Client: The target is a bacterial HTH arsR-type domain-containing protein.

Target sequence: MENEQVQIEEKIDYSSADQERDIETASRSLKAMSHPLRLMILCKLGEGEFSVQDIVDNVGTSQSNISQHLAILRDKGILSARKDANKVFYKVSDFKTLKLIDMMREVFCSKHN

Starting binder: MSEEERRRVRPFLRAYRRAERAADERGEPRRAAGSGRLRLTKEERRETFEAAMAFLEFLSLEQ

Computed backbone of the complex, before any changes:
């Protein structure tokens, strides 16, 4: 039985808001990894920052296909993009998302068993 | 995010936080910017993997 009361929202809001953000981040991150190409992209990126060309060189398929999945990941808040000269670079967008992605790389991309 | 989706991701988040807390208790604290590696036991890895797979299987049924 939770209090829907708004009078105490500050403290519970901070705790509830943090918990809700974690749930949203986990759901978004796992959904992003539910596609084979996006999983490969996220495994390649890790803590790094890479140009679209670097990602294509490592993951394969066409640049158009990779760019489409990168845009999906950016639009969902998983990746951020940065322009430098003639190139666009991608990295995981924030610290909480990065921690979760690193855990999932440990779970999915290592010898799990 | 749908209500069902929220329910189905909670087991993963719970396993993730349990593994994180256990690693912290072993003296493997989280470091800023991921400089310290979070090392999991085989059991922690398996539990987290199973919870993640359950959620991903749920997602595949929706897609």
């Amino acid at each position: 039985m939770e209090n829907e009361q708004v009078q105490i929202e500050e403290k519970i809001d901070y705790s509830s808001a943090d918990q809700e953000r974690d749930i949203e981040t986990a759901s978004r991150s796992l959904k992003a990894m539910s596609h084979p190409l996006r999983l490969m992209i996220l495994c390649k990126l890790g803590e790094g920052e890479f140009s679209v060309q670097d990602i294509v060189d490592n993951v394969g398929t066409s640049q158009s296909n990779i760019s489409q999945h990168l845009a999906i990941l950016r639009d969902k808040g998983i990746l951020s993009a940065r322009k430098d000269a003639n190139k666009v670079f991608y990295k995981v967008s924030d610290f909480k998302t990065l921690k979760l992605i690193d855990m999932m790389r440990e779970v999915f991309c290592s010898k799990h068993n | 995010m749908s209500e069902e989706e929220r329910r189905r991701v909670r087991p993963f988040l719970r396993a993730y936080r349990r593994a994180e807390r256990a690693a912290d208790e072993r003296g493997e604290p989280r470091r800023a910017a991921g400089s310290g590696r979070l090392r999991l036991t085989k059991e922690e890895r398996r539990e987290t993997f199973e919870a993640a797979m359950a959620f991903l299987e749920f997602l595949s049924l929706e897609q």

Consultant: Every structure and binding outcome here comes from computation, and none has been measured.

Client: What happens with F to Y at position 55? In the binder's third helix, F55 rests against the target's S27 and L30.

Consultant: Predicted binding is essentially unchanged. Y55 keeps both neighbors and adds a hydrogen bond to S27, apparently for no net gain. The starting design remains the template, the best so far and the base for each new mutant.

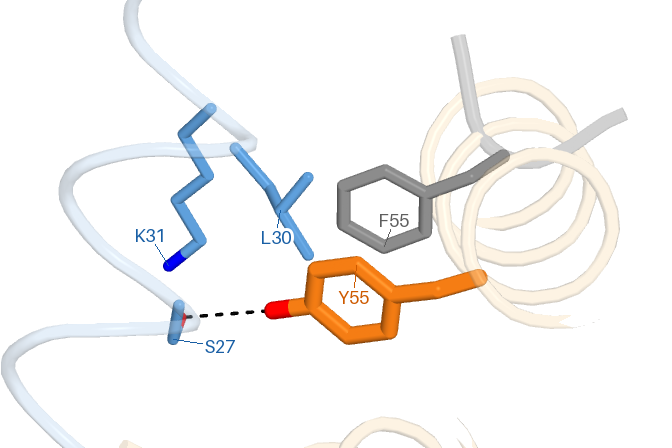
F to Y at position 55 beside target S27, L30 and K31, with the old side chain gray, the new one orange and target residues blue. Each close-up shows one of several predicted models, with close polar atoms joined by dashes; the text goes by what most predictions agree on, which may be fewer bonds.

Client: Take R to L at position 10, S to R at position 35 and L to W at position 56. First-helix R10 touches target I23, loop residue S35 has no steady partner, and third-helix L56 meets target L30 and S34.

Consultant: This mutant is predicted to bind far more tightly and becomes the template. L10 still touches I23, and R35 grazes target E47. W56 hydrogen-bonds to the L30 backbone and extends its reach to target M33, M104 and F108. A large ring filling a mostly nonpolar site is a plausible reason, though the swaps share the credit.

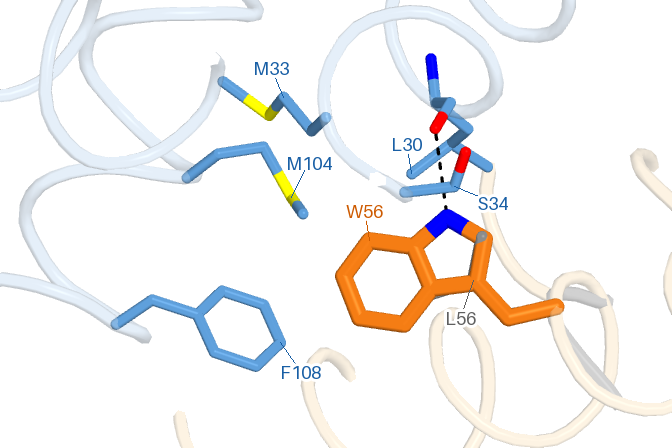
L to W at position 56 among target L30, M33, S34, M104 and F108, with the old binder overlaid on the new pose.

Client: What about Y to H at position 16, G to N at position 36 and L to H at position 38? First-helix Y16 lies against target K99, L100 and M103. In the loop, G36 has no stable contact and L38 touches M103.

Consultant: Together they are predicted to weaken binding severely, and no reliable bound arrangement emerges. Polar histidines may cover M103 poorly, or losing glycine may strain the loop.

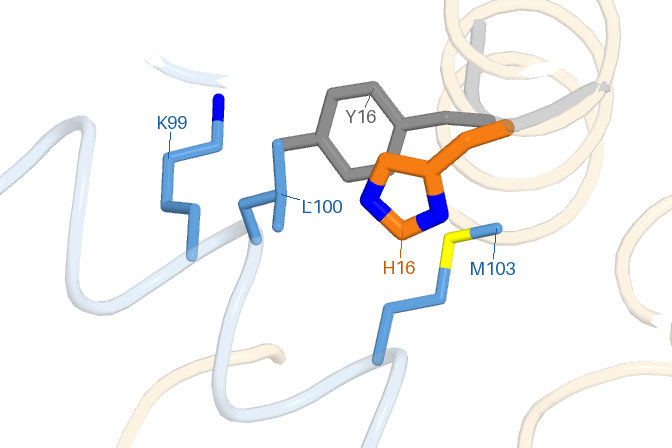
Y to H at position 16, overlaid on the template's pose near target K99, L100 and M103.

Client: And E to S at position 20? The binder's E20, in the first helix, forms a salt bridge with target K99.

Consultant: That swap is predicted to impair binding. S20 finds no lasting partner, and contacts from binder A19 to target M103 and binder W56 to target L30 also fade. Serine is short and uncharged, so the lost salt bridge is the likely cause.

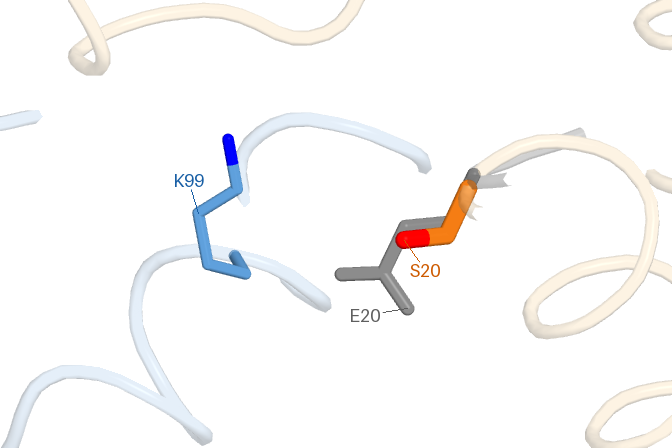
E to S at position 20, shown with target K99.

Client: Suppose the first helix gets L to H at position 13, A to L at position 15 and E to Y at position 20. L13 touches target D22 and I23, A15 has no regular contact, and E20 pairs with target K99.

Consultant: The mutant is predicted to bind much more weakly, with its placement too uncertain to read contacts. Tyrosine, like serine, cannot supply the charge for K99, and histidine may suit I23 poorly, but their effects cannot be separated.

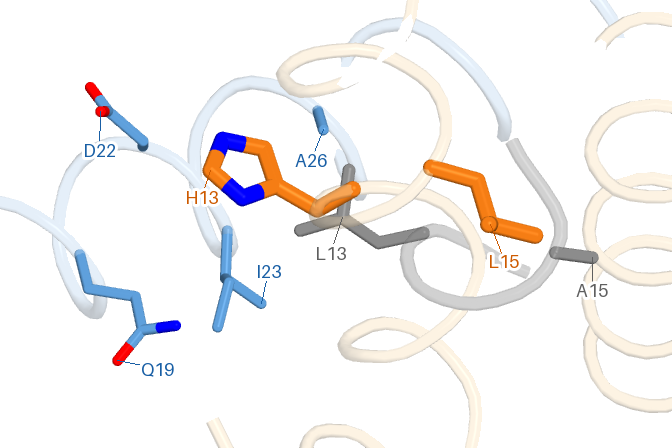
L to H at position 13 and A to L at position 15, near target Q19, D22, I23 and A26.

Client: How about A to L at position 33, L to E at position 40 and F to Q at position 49? Second-helix A33 has no steady partner, loop residue L40 meets target M103 and E106, and third-helix F49 covers target V107 and F108.

Consultant: These swaps are predicted to diminish binding sharply, leaving no trustworthy pose. Two hydrophobic contacts turn polar, which probably costs packing, and E40 could also repel the target's E106.

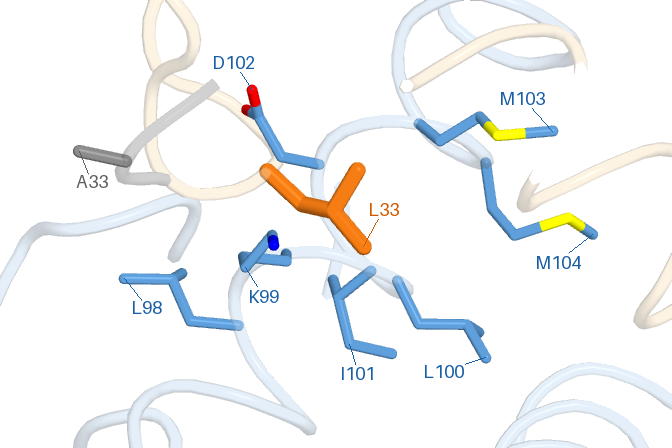
A to L at position 33, overlaid on the template's pose beside target residues L98 through M104.

Client: Consider L to R at position 10, F to Y at position 55 and W to L at position 56. L10 touches target I23, F55 touches S27 and L30, and W56 sits among L30, M33, S34, M104 and F108.

Consultant: The combination is predicted to impair binding greatly. R10 still meets I23 and Y55 again hydrogen-bonds to S27, but L56 retains only L30 and S34. Binder M53 now touches target F108, evidently without compensating. Losing tryptophan's reach seems the likeliest cause, although position 10 may contribute.

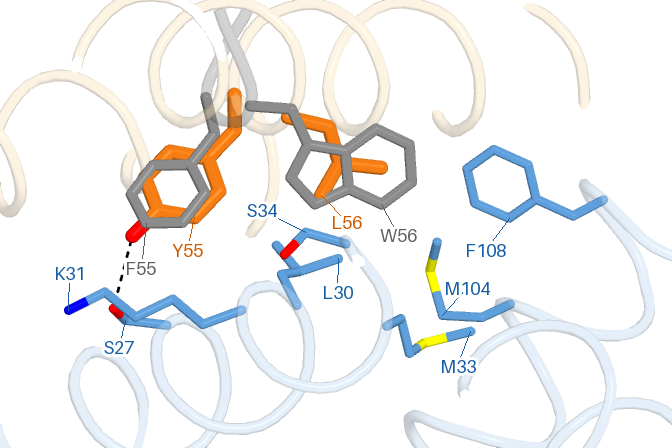
W to L at position 56 and F to Y at position 55, with target S27, L30, M33, S34, M104 and F108.

Client: What does R to K at position 45 do? R45, in the third helix, makes a salt bridge with target E106 and leans on V107.

Consultant: It is predicted to leave binding about where it was, so the template stays. K45 gives up V107 but preserves the salt bridge, suggesting that either positive side chain can serve here.

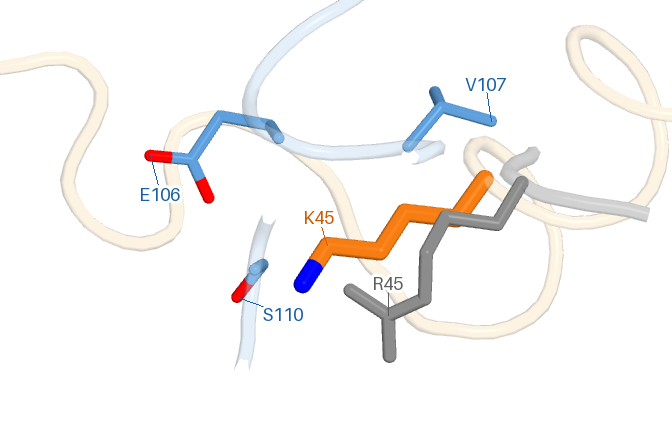
R to K at position 45, near target E106, V107 and S110.

Client: Now take R to E at position 6, R to W at position 17 and L to M at position 40. In the first helix, R6 pairs with the target's E20 and touches I23, while R17 pairs with D22. L40 lies against target M103 and E106.

Consultant: This set is predicted to weaken binding drastically, and the binder cannot be placed with confidence. Both arginines face acidic residues, so reversing one charge and removing the other plausibly explains the loss. The part played by M40 is unclear.

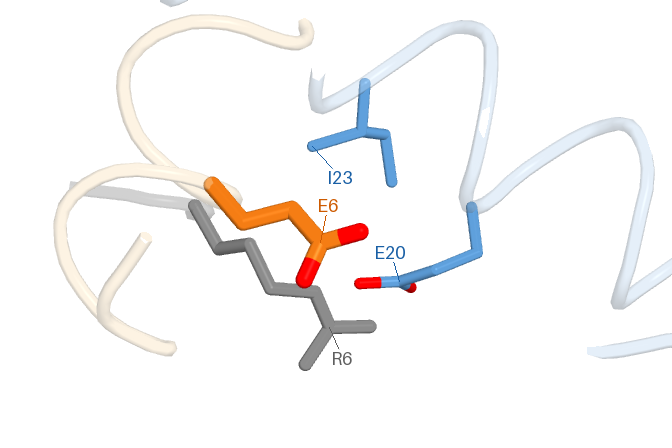
R to E at position 6, overlaid on the template's pose near target E20 and I23.

Client: And R to Y at position 6 alone, where the arginine contacts the target's E20 and I23?

Consultant: Even by itself, this swap is predicted to diminish binding greatly. Y6 still touches I23, but the salt bridge to target E20 disappears, as does binder A19's contact with M103. I infer that this position needs positive charge as well as packing.

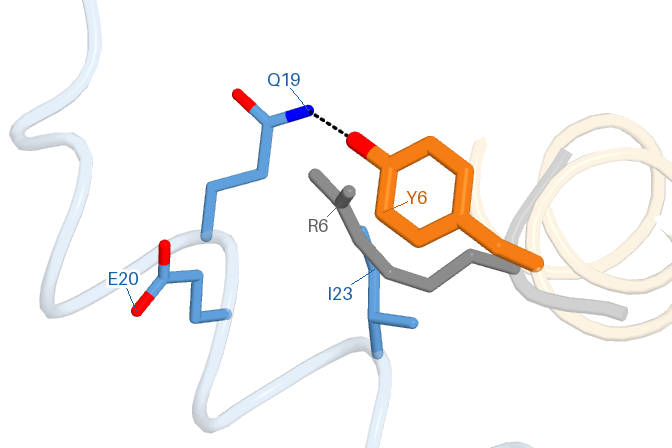
R to Y at position 6, alongside target Q19, E20 and I23.

Client: What follows from F to M at position 12, L to A at position 40 and E to L at position 47? First-helix F12 nestles among target A26, L30, L100 and M104. L40 touches target M103 and E106, and the binder's third-helix E47 has no consistent partner.

Consultant: The mutant is predicted to bind far more weakly, with no dependable pose. Flexible methionine may fill the site less well than a ring, and alanine probably leaves a gap by M103, but neither swap is isolated.

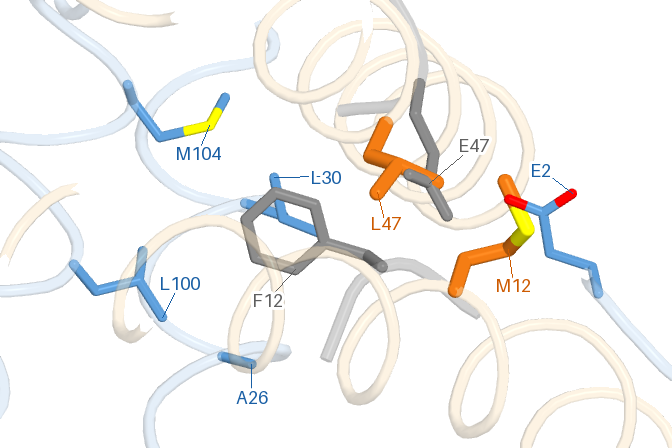
F to M at position 12 and E to L at position 47, overlaid on the template's pose with target E2, A26, L30, L100 and M104.

Client: How does R to K at position 37 fare? This loop arginine forms a salt bridge with target E106 and lies against the like-charged R105.

Consultant: Predicted binding hardly moves, and the swap is not kept. K37 holds no steady contact. Perhaps losing an attraction and a repulsion together evens out.

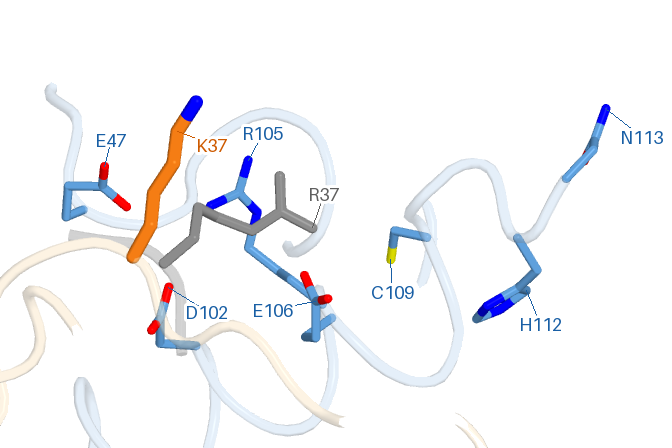
R to K at position 37, with target residues including D102, R105 and E106.

Client: What about R to Q at position 46? R46 is in the third helix, with no regular target contact.

Consultant: The prediction is for much the same binding, so the template stands. Q46 also stays clear of the target, which probably explains the tolerance.

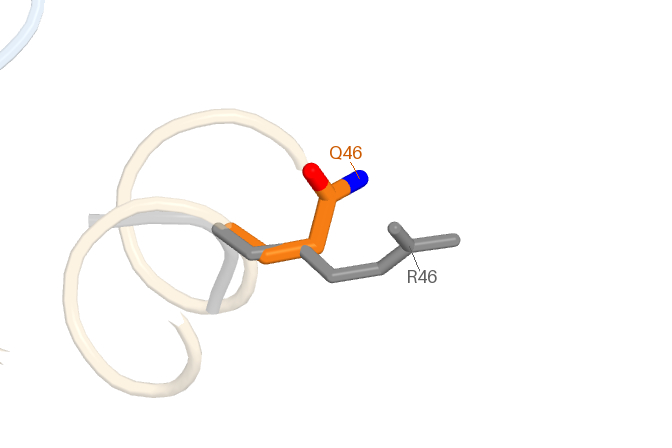
R to Q at position 46, with no target residue near enough to draw.

Client: Try R to K at position 37, F to Y at position 55 and W to F at position 56. R37 contacts target R105 and E106, and F55 contacts S27 and L30. W56 bonds to the L30 backbone and touches L30, M33, S34, M104 and F108.

Consultant: These swaps are predicted to weaken binding. K37 again lacks a partner, and Y55 hydrogen-bonds to S27. F56 keeps most of tryptophan's neighbors but loses M104 and, having no ring NH, the backbone bond. Since the other two swaps were each neutral alone, albeit on different templates, suspicion falls on position 56.

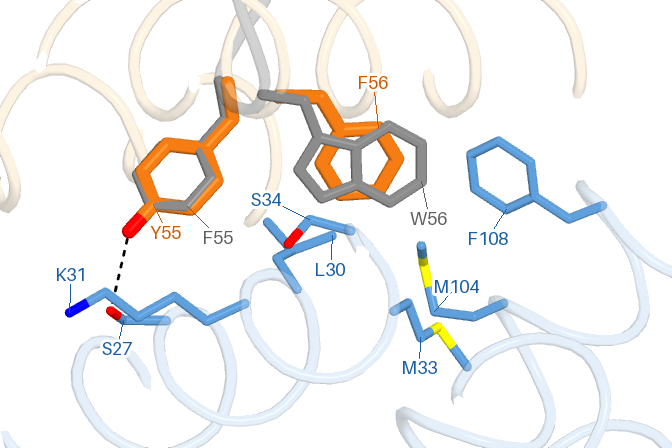
W to F at position 56 and F to Y at position 55, with target S27, L30, M33, S34, M104 and F108.

Client: What of R to E at position 6, V to L at position 9 and E to A at position 20? Along the first helix, R6 pairs with target E20, V9 touches A26 and S27, and the binder's own E20 pairs with K99.

Consultant: The changes are predicted to impair binding heavily, and no credible pose remains. They remove the charges behind two salt bridges that seemed important in single mutants. Leucine might also crowd A26, but that is conjecture.

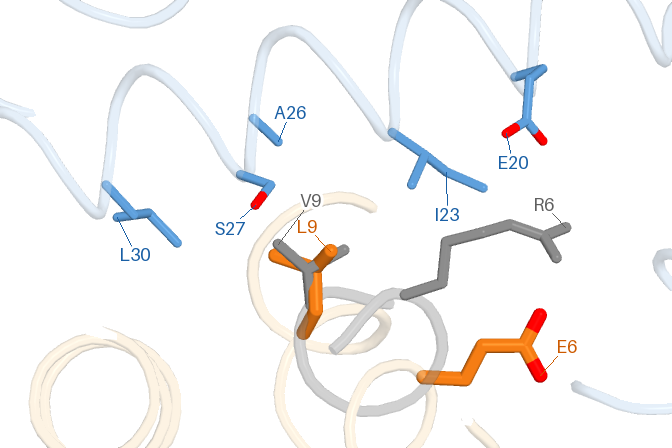
V to L at position 9 and R to E at position 6, overlaid on the template's pose near target E20, I23, A26 and S27.

Client: And T to V at position 48? T48, in the third helix, rests on target V107.

Consultant: This swap is predicted to improve binding, and the mutant becomes the template. V48 keeps V107 and also reaches target M103. Valine is shaped like threonine with a methyl in place of the hydroxyl, which likely suits these nonpolar neighbors better.

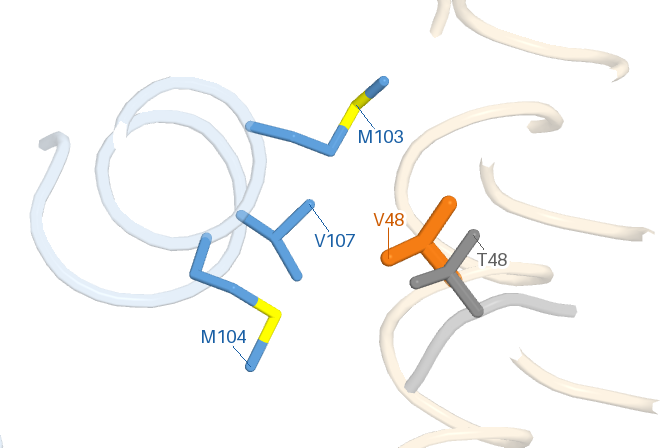
T to V at position 48, beside target M103, M104 and V107.

Client: Which design is best overall?

Consultant: That one, carrying L10, R35, V48 and W56. It is predicted to bind much more tightly than the starting design, with a confidently modelled interface.

Final binder: MSEEERRRVLPFLRAYRRAERAADERGEPRRAAGRGRLRLTKEERREVFEAAMAFWEFLSLEQ

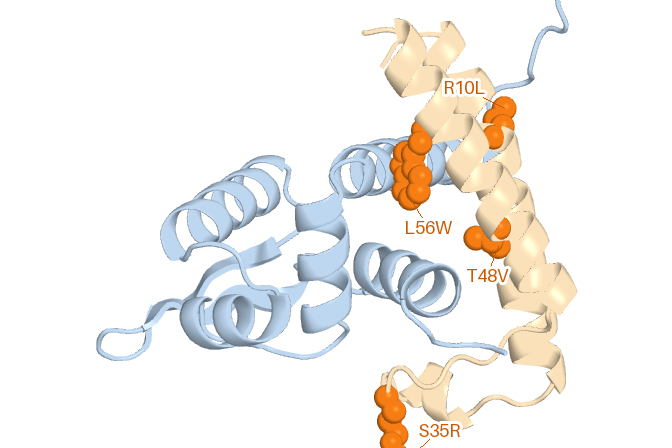
The whole final complex, with the target pale blue, the binder pale orange and side chains that differ from the start as orange spheres.

Client: So what does this target want from a binder?

Consultant: The predictions favor hydrophobic cover for the target's L30, M33, L100, M103, M104, V107 and F108. On the binder, that means valine over threonine at position 48 and, apparently, tryptophan at position 56 for its size and hydrogen bond. F12, L13, Y16, L38, L40 and F49 also line the interface, though they change only in combinations, so their individual importance is uncertain.

Around that core, the predictions favor matched charges: binder R6 against target E20, binder E20 against target K99, and probably binder R17 against target D22. Arginine or lysine at position 45 can pair with target E106, while positions 37, 46 and 55 tolerate the modest swaps tried. They argue against removing the charge at position 6 or 20, shrinking W56, or putting polar side chains against the target's hydrophobic patch.